# Side-chain replacements in a minibinder against a Pcc1-like subunit

The target is the Pcc1-like subunit of the KEOPS complex from Stygiolobus.

Target sequence: MKISITLRIRTSQPNNVAKIVNVDNINIPRGMEIKVEPTDDDLIVIVSMNIEKPSDILTLKNTADEIIQQINLIEKTLNKVR

Starting binder sequence: MKIIRKKIKLYSLKNPNGAILEVTIEVEGKDSEEAVKKAKKKMEEILELFKDLFKDLIEKFKKLKKNN

Co-folded model of the target and the binder:
């Protein structure tokens, strides 16, 4: 069984946010995939994991949560810099 | 042997600013009927766990900036 969380987040800087997110992807749990795709006005993030046990769902949720926090921080930082 | 993959949307949320959070389950079976049956069984097993664990994630997603 595979569970995917898809985030589509509107941003004025999709390419810059994507680059920073990809640099920080250094600790991906086994059986997980993270795809980060910038578009014209959005950032699309897909976090997928093969679920073999209930704790895998928690791992998937925690990773998505970290990415949301990361994106929020990146956007705040980029918006403060002119 | 042929393996069929079925994707089922478990949850979808669209913020007023157009941001989207979507959760999908994918199951495999020898045919579509088996894949759907497996998805239903797995969904029942994880439904309560999903509601509790993802509630925090959903709330954080709702707090993403609504304006430019």
């Amino acid at each position: 069984m595979k569970i995917s969380i898809t985030l589509r987040i509107r941003t004025s800087q999709p390419n810059n946010v994507a680059k920073i997110v990809n640099v920080d992807n250094i600790n991906i749990p086994r059986g997980m995939e993270i795809k980060v795709e910038p578009t014209d006005d959005d950032l699309i993030v897909i976090v997928s994991m093969n679920i073999e046990k209930p704790s895998d769902i928690l791992t998937l949720k925690n990773t998505a949560d970290e990415i949301i926090q990361q994106i929020n921080l990146i956007e705040k930082t980029l918006n403060k810099v002119r | 042997m042929k393996i069929i993959r079925k994707k089922i949307k478990l949850y979808s949320l669209k913020n007023p600013n157009g941001a989207i959070l979507e959760v999908t389950i994918e199951v495999e079976g020898k045919d579509s009927e088996e894949a759907v049956k497996k998805a239903k069984k797995k969904m029942e097993e994880i439904l309560e766990l999903f509601k509790d664990l993802f509630k925090d994630l959903i709330e954080k997603f709702k707090k993403l900036k609504k304006n430019n």

All structures here are predicted, and every change in binding comes from a computational assessment of those structures, with nothing measured.

## I25M and L64F

Binder I25, in the second strand, rests against target M1, while binder L64, in the loop after the helix, lies against target I9, I68 and N72. How is binding affected by I25M with L64F?

Positively, the model predicts, and this variant becomes the parent sequence. Binder M25 stays on target M1, and F64 adds target I71 to the leucine's contacts. Elsewhere, binder V27 reaches target M1 and binder F61 leaves target I68. The larger ring may cover this hydrophobic patch more fully, though neither replacement is tested alone.

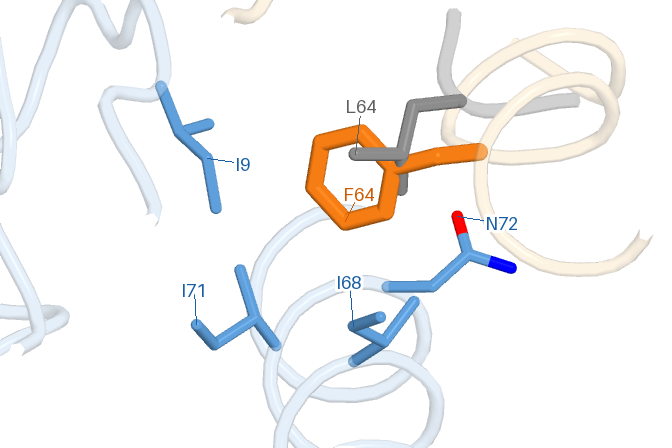
Binder L64F beside target I9, I68, I71 and N72, with the old side chain gray, the new one orange and target residues blue. Each close-up shows one of several predicted models, with close polar atoms joined by dashes; a bond that most other predictions lack is treated as absent in the text.

## T24S and L49E

Binder T24 forms a backbone hydrogen bond with target S4, and L49, in the binder's helix, touches target P54. What consequence do T24S and L49E have for binding?

Essentially none is predicted, so the parent sequence stays. Binder S24 keeps the backbone bond. E49 has no lasting contact, but binder F50 now meets target P54, which may compensate.

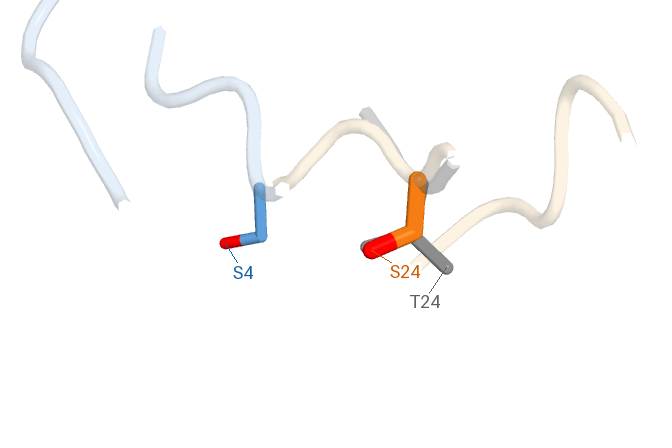
Binder T24S opposite target S4.

## I20Y, T24L, F50M and L57Q

Binder I20 and T24 pair with the backbone of target R8 and S4, and I20 also leans on R8. In the binder's helix, F50 has no consistent partner, while L57 sits against target K61, A64 and D65. Do I20Y, T24L, F50M and L57Q raise binding?

They don't; they lower predicted binding sharply and are dropped. The model cannot place this variant reliably, so its contacts are unknown. A polar glutamine in place of a packed leucine is one plausible cause among the four.

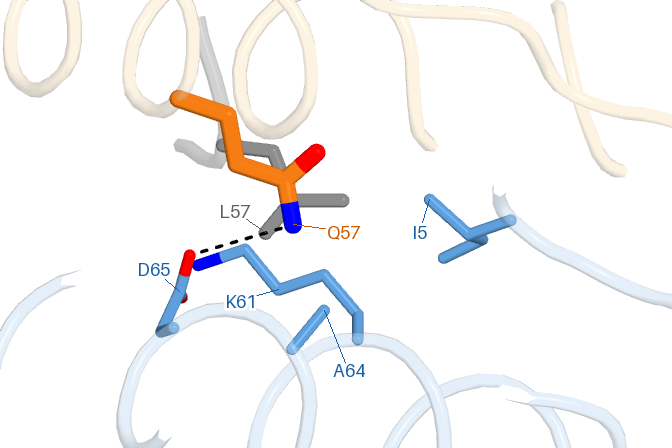
Binder L57Q with target I5, K61, A64 and D65.

## T24S

Binder T24 pairs with target S4 where the two proteins' strands meet. Is the interaction likely to be reinforced by T24S alone?

No, the model leaves it about as it is, and the parent sequence stands. Serine makes the same backbone hydrogen bond, suggesting that threonine's extra methyl group contributes little.

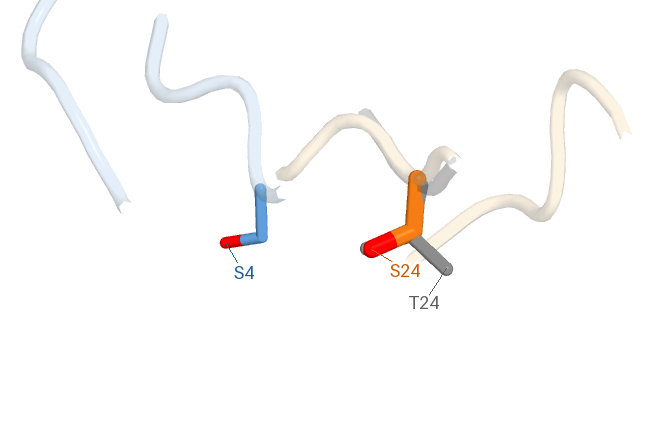
Binder T24S next to target S4.

## N67E

Binder N67, in the C-terminal loop, makes no persistent contact with the target. How would binding shift if the binder took on N67E?

It is not expected to shift much, and N67 is retained. The glutamate only grazes target N79, probably too lightly to matter.

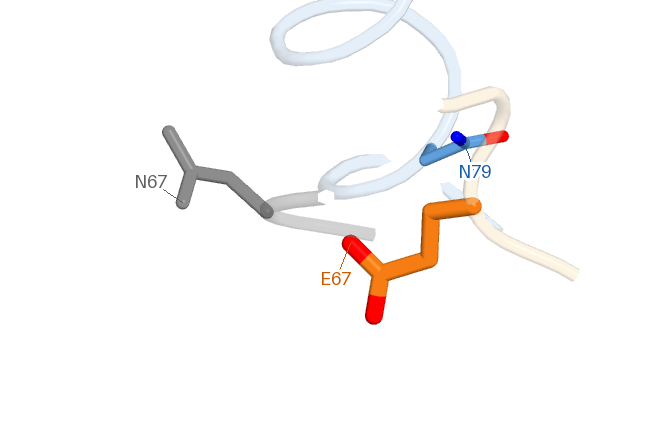
Binder N67E near target N79, with the old binder laid onto the new pose.

## G18R, M25F, K60R and N68K

In the binder's second strand, G18 has no regular partner and M25 touches target M1. Binder K60, in the helix, lies against target D65, and the binder's last residue, N68, brushes target N79. How is binding affected by G18R, M25F, K60R and N68K?

Very negatively in the prediction, so the variant is set aside. No dependable arrangement of the complex emerges to explain why. A rigid ring at 25 might crowd the interface, or losing glycine at 18 might strain the strand's start.

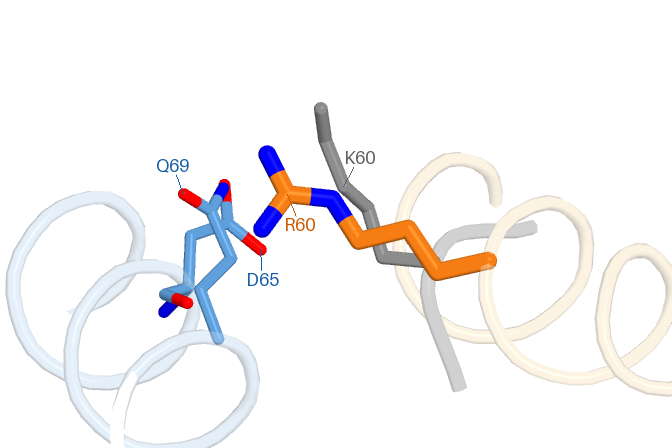
Binder K60R with target D65 and Q69, the variant laid onto the earlier design's pose.

## I20T, E22W, F61M and K65H

Binder I20 and E22 pair with the backbone of target R8 and T6, and binder F61 touches target L7. In the binder's loop, K65 hydrogen-bonds to the backbone of target R10 and forms a salt bridge with target E75. What consequence do I20T, E22W, F61M and K65H have?

Predicted binding becomes weaker, and the parent sequence is kept. The strand pairing survives and binder M61 touches target L7 and I68, but H65 merely skims target I9 and R10, and binder L57 loses target K61. Giving up the lysine's polar bonds is a likely cost, since histidine is shorter and mostly uncharged, but the other replacements may contribute.

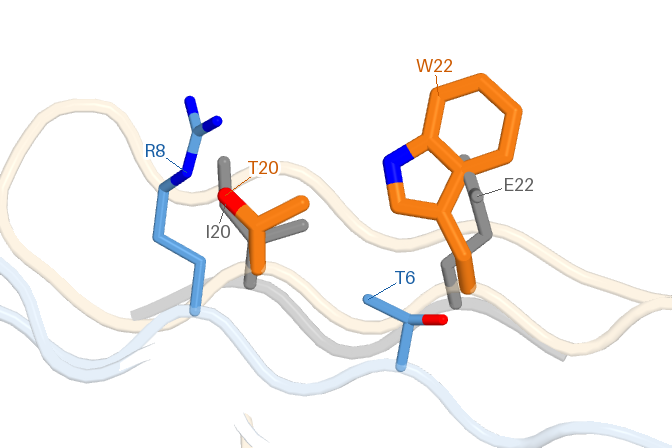
Binder I20T and E22W with target T6 and R8.

## E22S

Binder E22 is hydrogen-bonded to target T6, backbone to backbone. Does E22S raise binding?

It doesn't; computed binding is flat, and E22 stays. Serine preserves the bond, as one would expect of an interaction that uses no side-chain atoms.

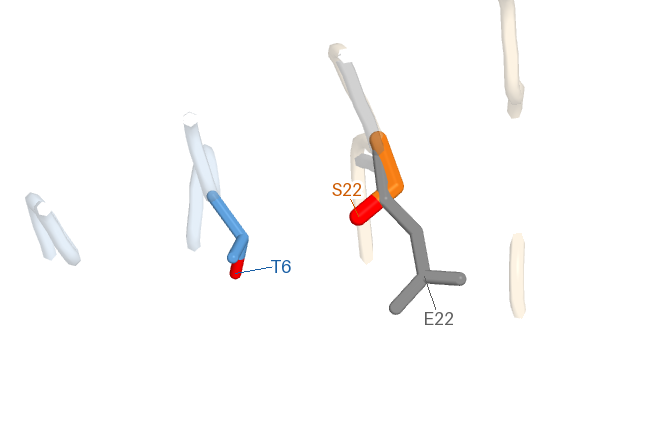
Binder E22S opposite target T6.

## E26D

Farther along the same strand, binder E26 pairs with the backbone of target K2. Is the interaction likely to be reinforced by E26D?

No, it is predicted to remain much the same, so the parent sequence carries on. Binder D26 keeps the bond and the negative charge, and also rests against target K2. Binder M25 gains target I3 while binder I46 loses target I57, shifts that may offset each other.

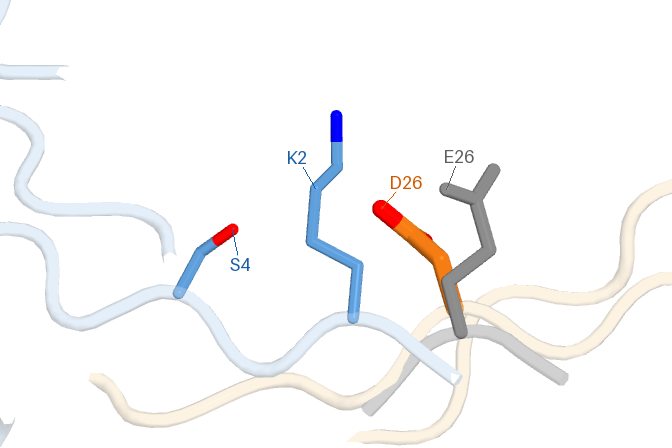
Binder E26D with target K2 and S4.

## V23T and E26S

Binder V23 lies mid-strand, in light contact with target I3, S4 and I5, and binder E26 pairs with target K2. How would binding shift with V23T and E26S?

It would weaken greatly, according to the model, and neither is adopted. There is no trustworthy complex to inspect. Since position 26 bonds through its backbone and has tolerated a shorter side chain, suspicion falls on V23T, which may put a hydroxyl into hydrophobic surroundings. That replacement is not tested alone.

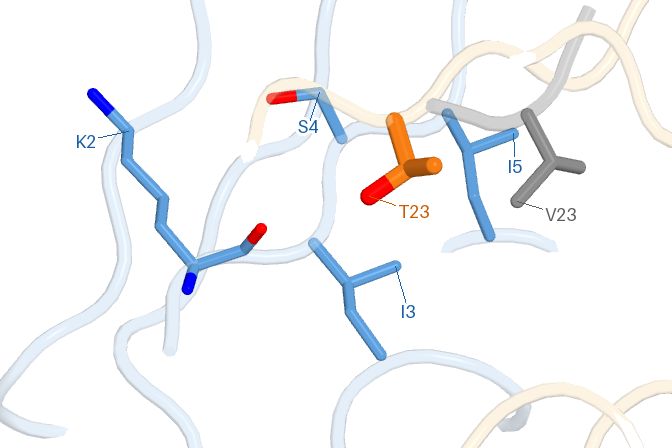
Binder V23T with target K2, I3, S4 and I5, the variant laid onto the earlier design's pose.

## A19V, I20T, T24S and K65V

Binder A19 lightly touches target R8 and I9, while binder I20 and T24 pair with target R8 and S4. Binder K65 bonds to target E75 and the backbone of target R10. How is binding affected by A19V, I20T, T24S and K65V?

Negatively, as modelled, so the parent sequence holds. Binder V19 only brushes target R8, I9 and R10. T20 and S24 keep their backbone bonds, but T20 no longer packs against target R8, and V65 has no stable contact. Binder L57 trades target K61 for I5. Both variants that remove K65 fare worse, which suggests the lysine matters, although both also carry I20T.

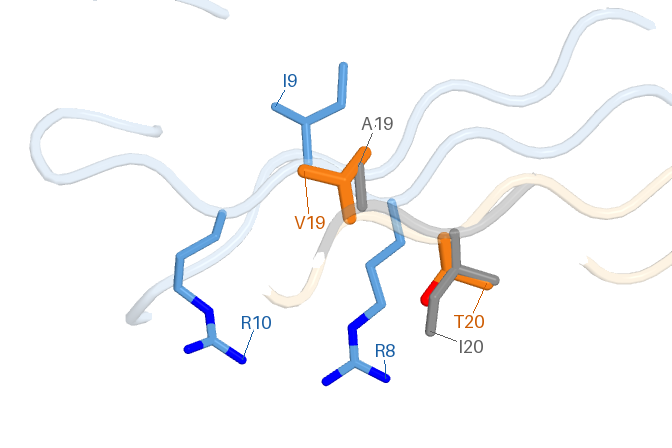
Binder I20T and A19V with target R8, I9 and R10.

## L49E

Binder L49 rests on P54, at the start of a target helix. What consequence does L49E have on its own?

None to speak of; predicted binding is unchanged, as is the parent sequence. The glutamate gives up the proline contact, so that contact seems to be worth little here.

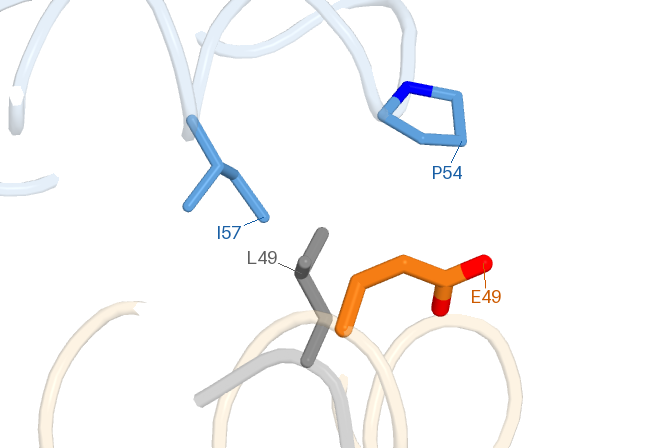
Binder L49E with target P54 and I57.

## E26F

Binder E26 engages target K2 through the backbone. Does an aromatic replacement, E26F, raise binding?

It doesn't; modelled binding stays level, and the replacement is not kept. Binder F26 retains the bond and lays its ring against target K2 and S4. These polar neighbours probably offer little hydrophobic surface to bury.

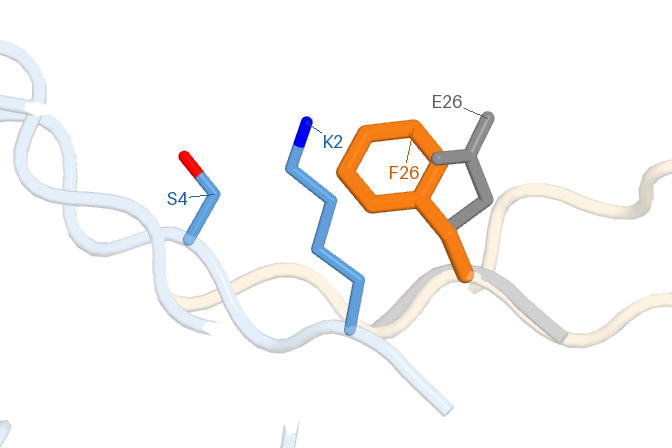
Binder F26, from E26F, beside target K2 and S4.

## F61W

Binder F61, late in the helix, contacts target L7. Is the interaction likely to be reinforced by F61W?

No, the prediction leaves it roughly where it was, and F61 remains. The tryptophan spans target L7, I9 and I68, and binder M25 picks up target I3. There appears to be room for a larger ring, but the contacts do not explain why it brings no gain.

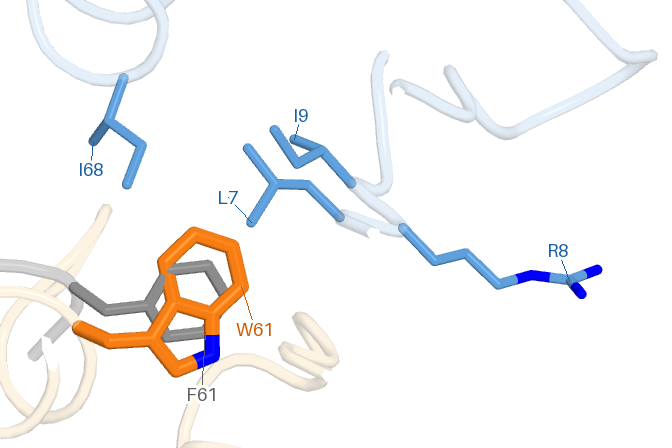
Binder F61W with target L7, R8, I9 and I68.

## G18L, V23S, I46L and L57K

On the binder's strand, G18 lacks a steady partner and V23 skims target I3, S4 and I5. On its helix, I46 meets target I57, and L57 meets target K61, A64 and D65. How would binding shift with G18L, V23S, I46L and L57K?

It is predicted to weaken severely, and the variant is discarded. The model finds no convincing way to dock it. V23S and L57K both replace hydrophobic side chains with polar ones, echoing earlier large losses, though the blame cannot be divided.

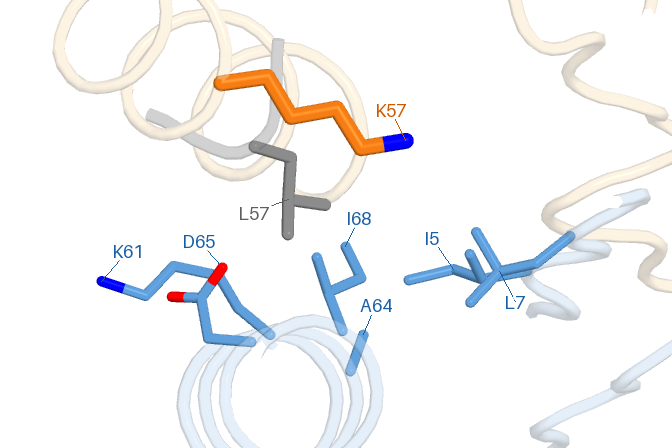
Binder L57K with target I5, L7, K61, A64, D65 and I68, the variant laid onto the earlier design's pose.

## I46Y, L49E, L53M and K60R

Along the binder's helix, I46 and L53 touch target I57, L49 touches target P54, and K60 touches target D65. How is binding affected by I46Y, L49E, L53M and K60R?

Positively, by the model's estimate, and all four enter the parent sequence. Binder Y46 spreads across target M1, I51, K53, P54 and I57. E49 lies against target P54 and I57, and M53 against target I57 and K61. R60 forms a salt bridge with target D65 and reaches target I68 and Q69. Binder M25, F50 and L57 gain target I3, M1 and I5 respectively, while binder V27 loses target M1.

The broad tyrosine ring and the arginine's long reach are plausible contributors, but neither is isolated. L49E was neutral alone, and K60R also appeared in a variant that fared much worse, so the credit belongs to the set.

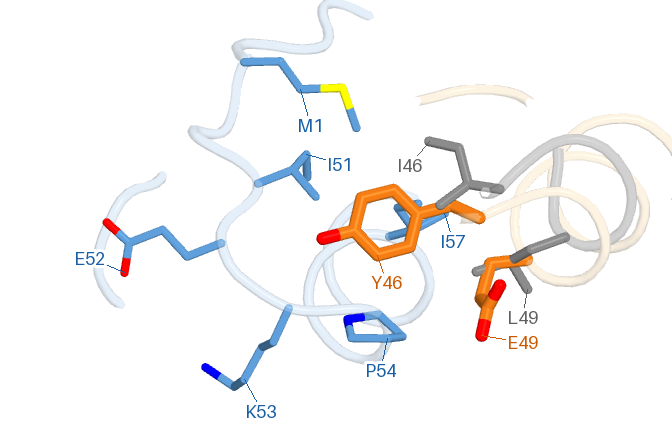
Binder I46Y and L49E with target M1, I51, E52, K53, P54 and I57.

## T24I and E26Q

Binder T24 and E26 still pair with target S4 and K2. What consequence do T24I and E26Q have for binding?

Practically none is computed, and the parent sequence is unaltered. Both backbone bonds persist, again suggesting that side-chain identity matters little at these positions.

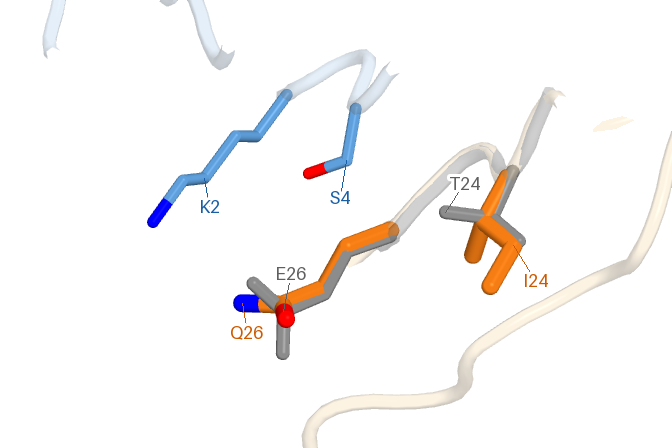
Binder T24I and E26Q with target K2 and S4.

## L10M, E26D, Y46I and R60A

Binder L10, in the first strand, just reaches target I3, and binder E26 pairs with target K2. Binder Y46 covers target M1, I51, K53, P54 and I57, while R60 holds target D65, I68 and Q69. Do L10M, E26D, Y46I and R60A raise binding?

They don't; predicted binding falls steeply, and none is carried forward. The complex is too uncertain to read contacts from. E26D was harmless earlier, so removing the ring and the salt bridge is a reasonable explanation, though L10M could also disturb the binder's fold.

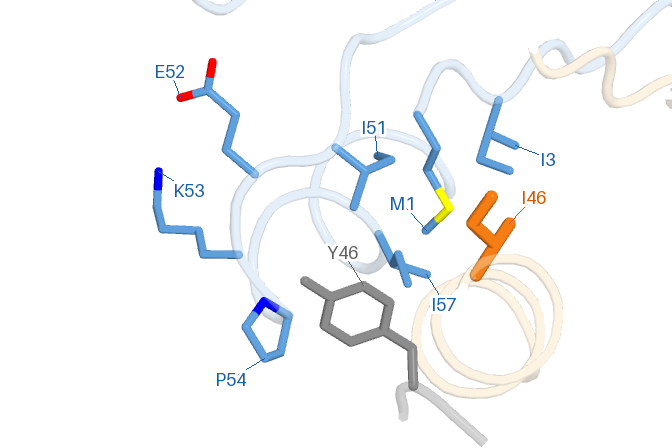
Binder Y46I with target M1, I3, I51, E52, K53, P54 and I57, the variant laid onto the earlier design's pose.

## A19D

Binder A19, near the start of the second strand, makes only glancing contact with target R8 and I9. Is the interaction likely to be reinforced by A19D?

Yes, the model predicts it is, and the replacement is kept. Binder D19 settles against target I9 and hydrogen-bonds to the backbone of target R10, while binder K65 loses its salt bridge with target E75. As the only replacement, A19D earns the credit. The likely reason is that aspartate can accept a hydrogen bond, which the side chains of alanine and the earlier valine cannot.

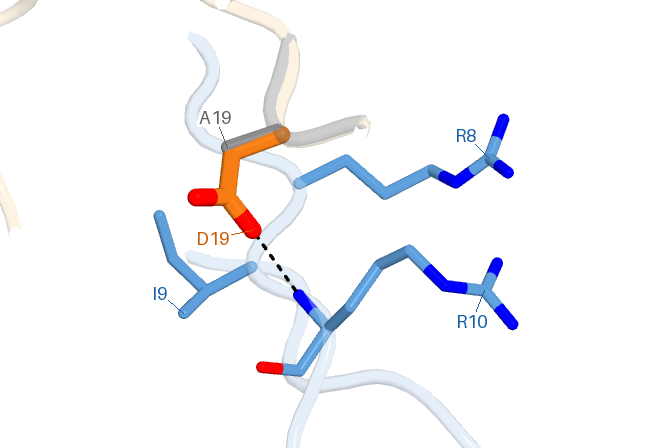
Binder A19D with target R8, I9 and R10.

## The design with A19D, I25M, I46Y, L49E, L53M, K60R and L64F

This last variant is the best overall. Its interface is modelled with confidence, and its predicted binding is far better than that of the starting binder.

Final sequence: MKIIRKKIKLYSLKNPNGDILEVTMEVEGKDSEEAVKKAKKKMEEYLEEFKDMFKDLIERFKKFKKNN

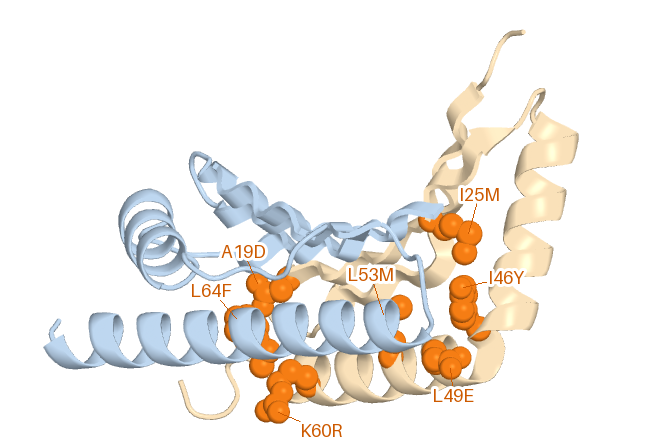
The whole final complex, with the target pale blue, the binder pale orange and side chains that differ from the start as orange spheres.

The predictions favor a binder strand whose positions 20, 22, 24 and 26 pair with the backbone of target R8, T6, S4 and K2. Side chains at 22, 24 and 26 can vary, but none tried brings a gain. At one end of this pairing, binder D19 and K65 both hydrogen-bond to the backbone of target R10.

Beside the strand, the favored designs cover hydrophobic target surface with large side chains: Y46 near target M1, I51 and I57, and F64 near target I9, I68 and I71. Binder M25, F50, M53, L57 and F61 fill in between. Complementary charges border this surface, with binder D56 facing target K61 and binder R60 facing target D65.

The predictions argue against polar residues at binder 23 and 57, against replacing K65, and against giving up Y46 and R60 together, although each warning rests on variants with several replacements. Extra contact alone, as with F26 or W61, is not enough to improve predicted binding.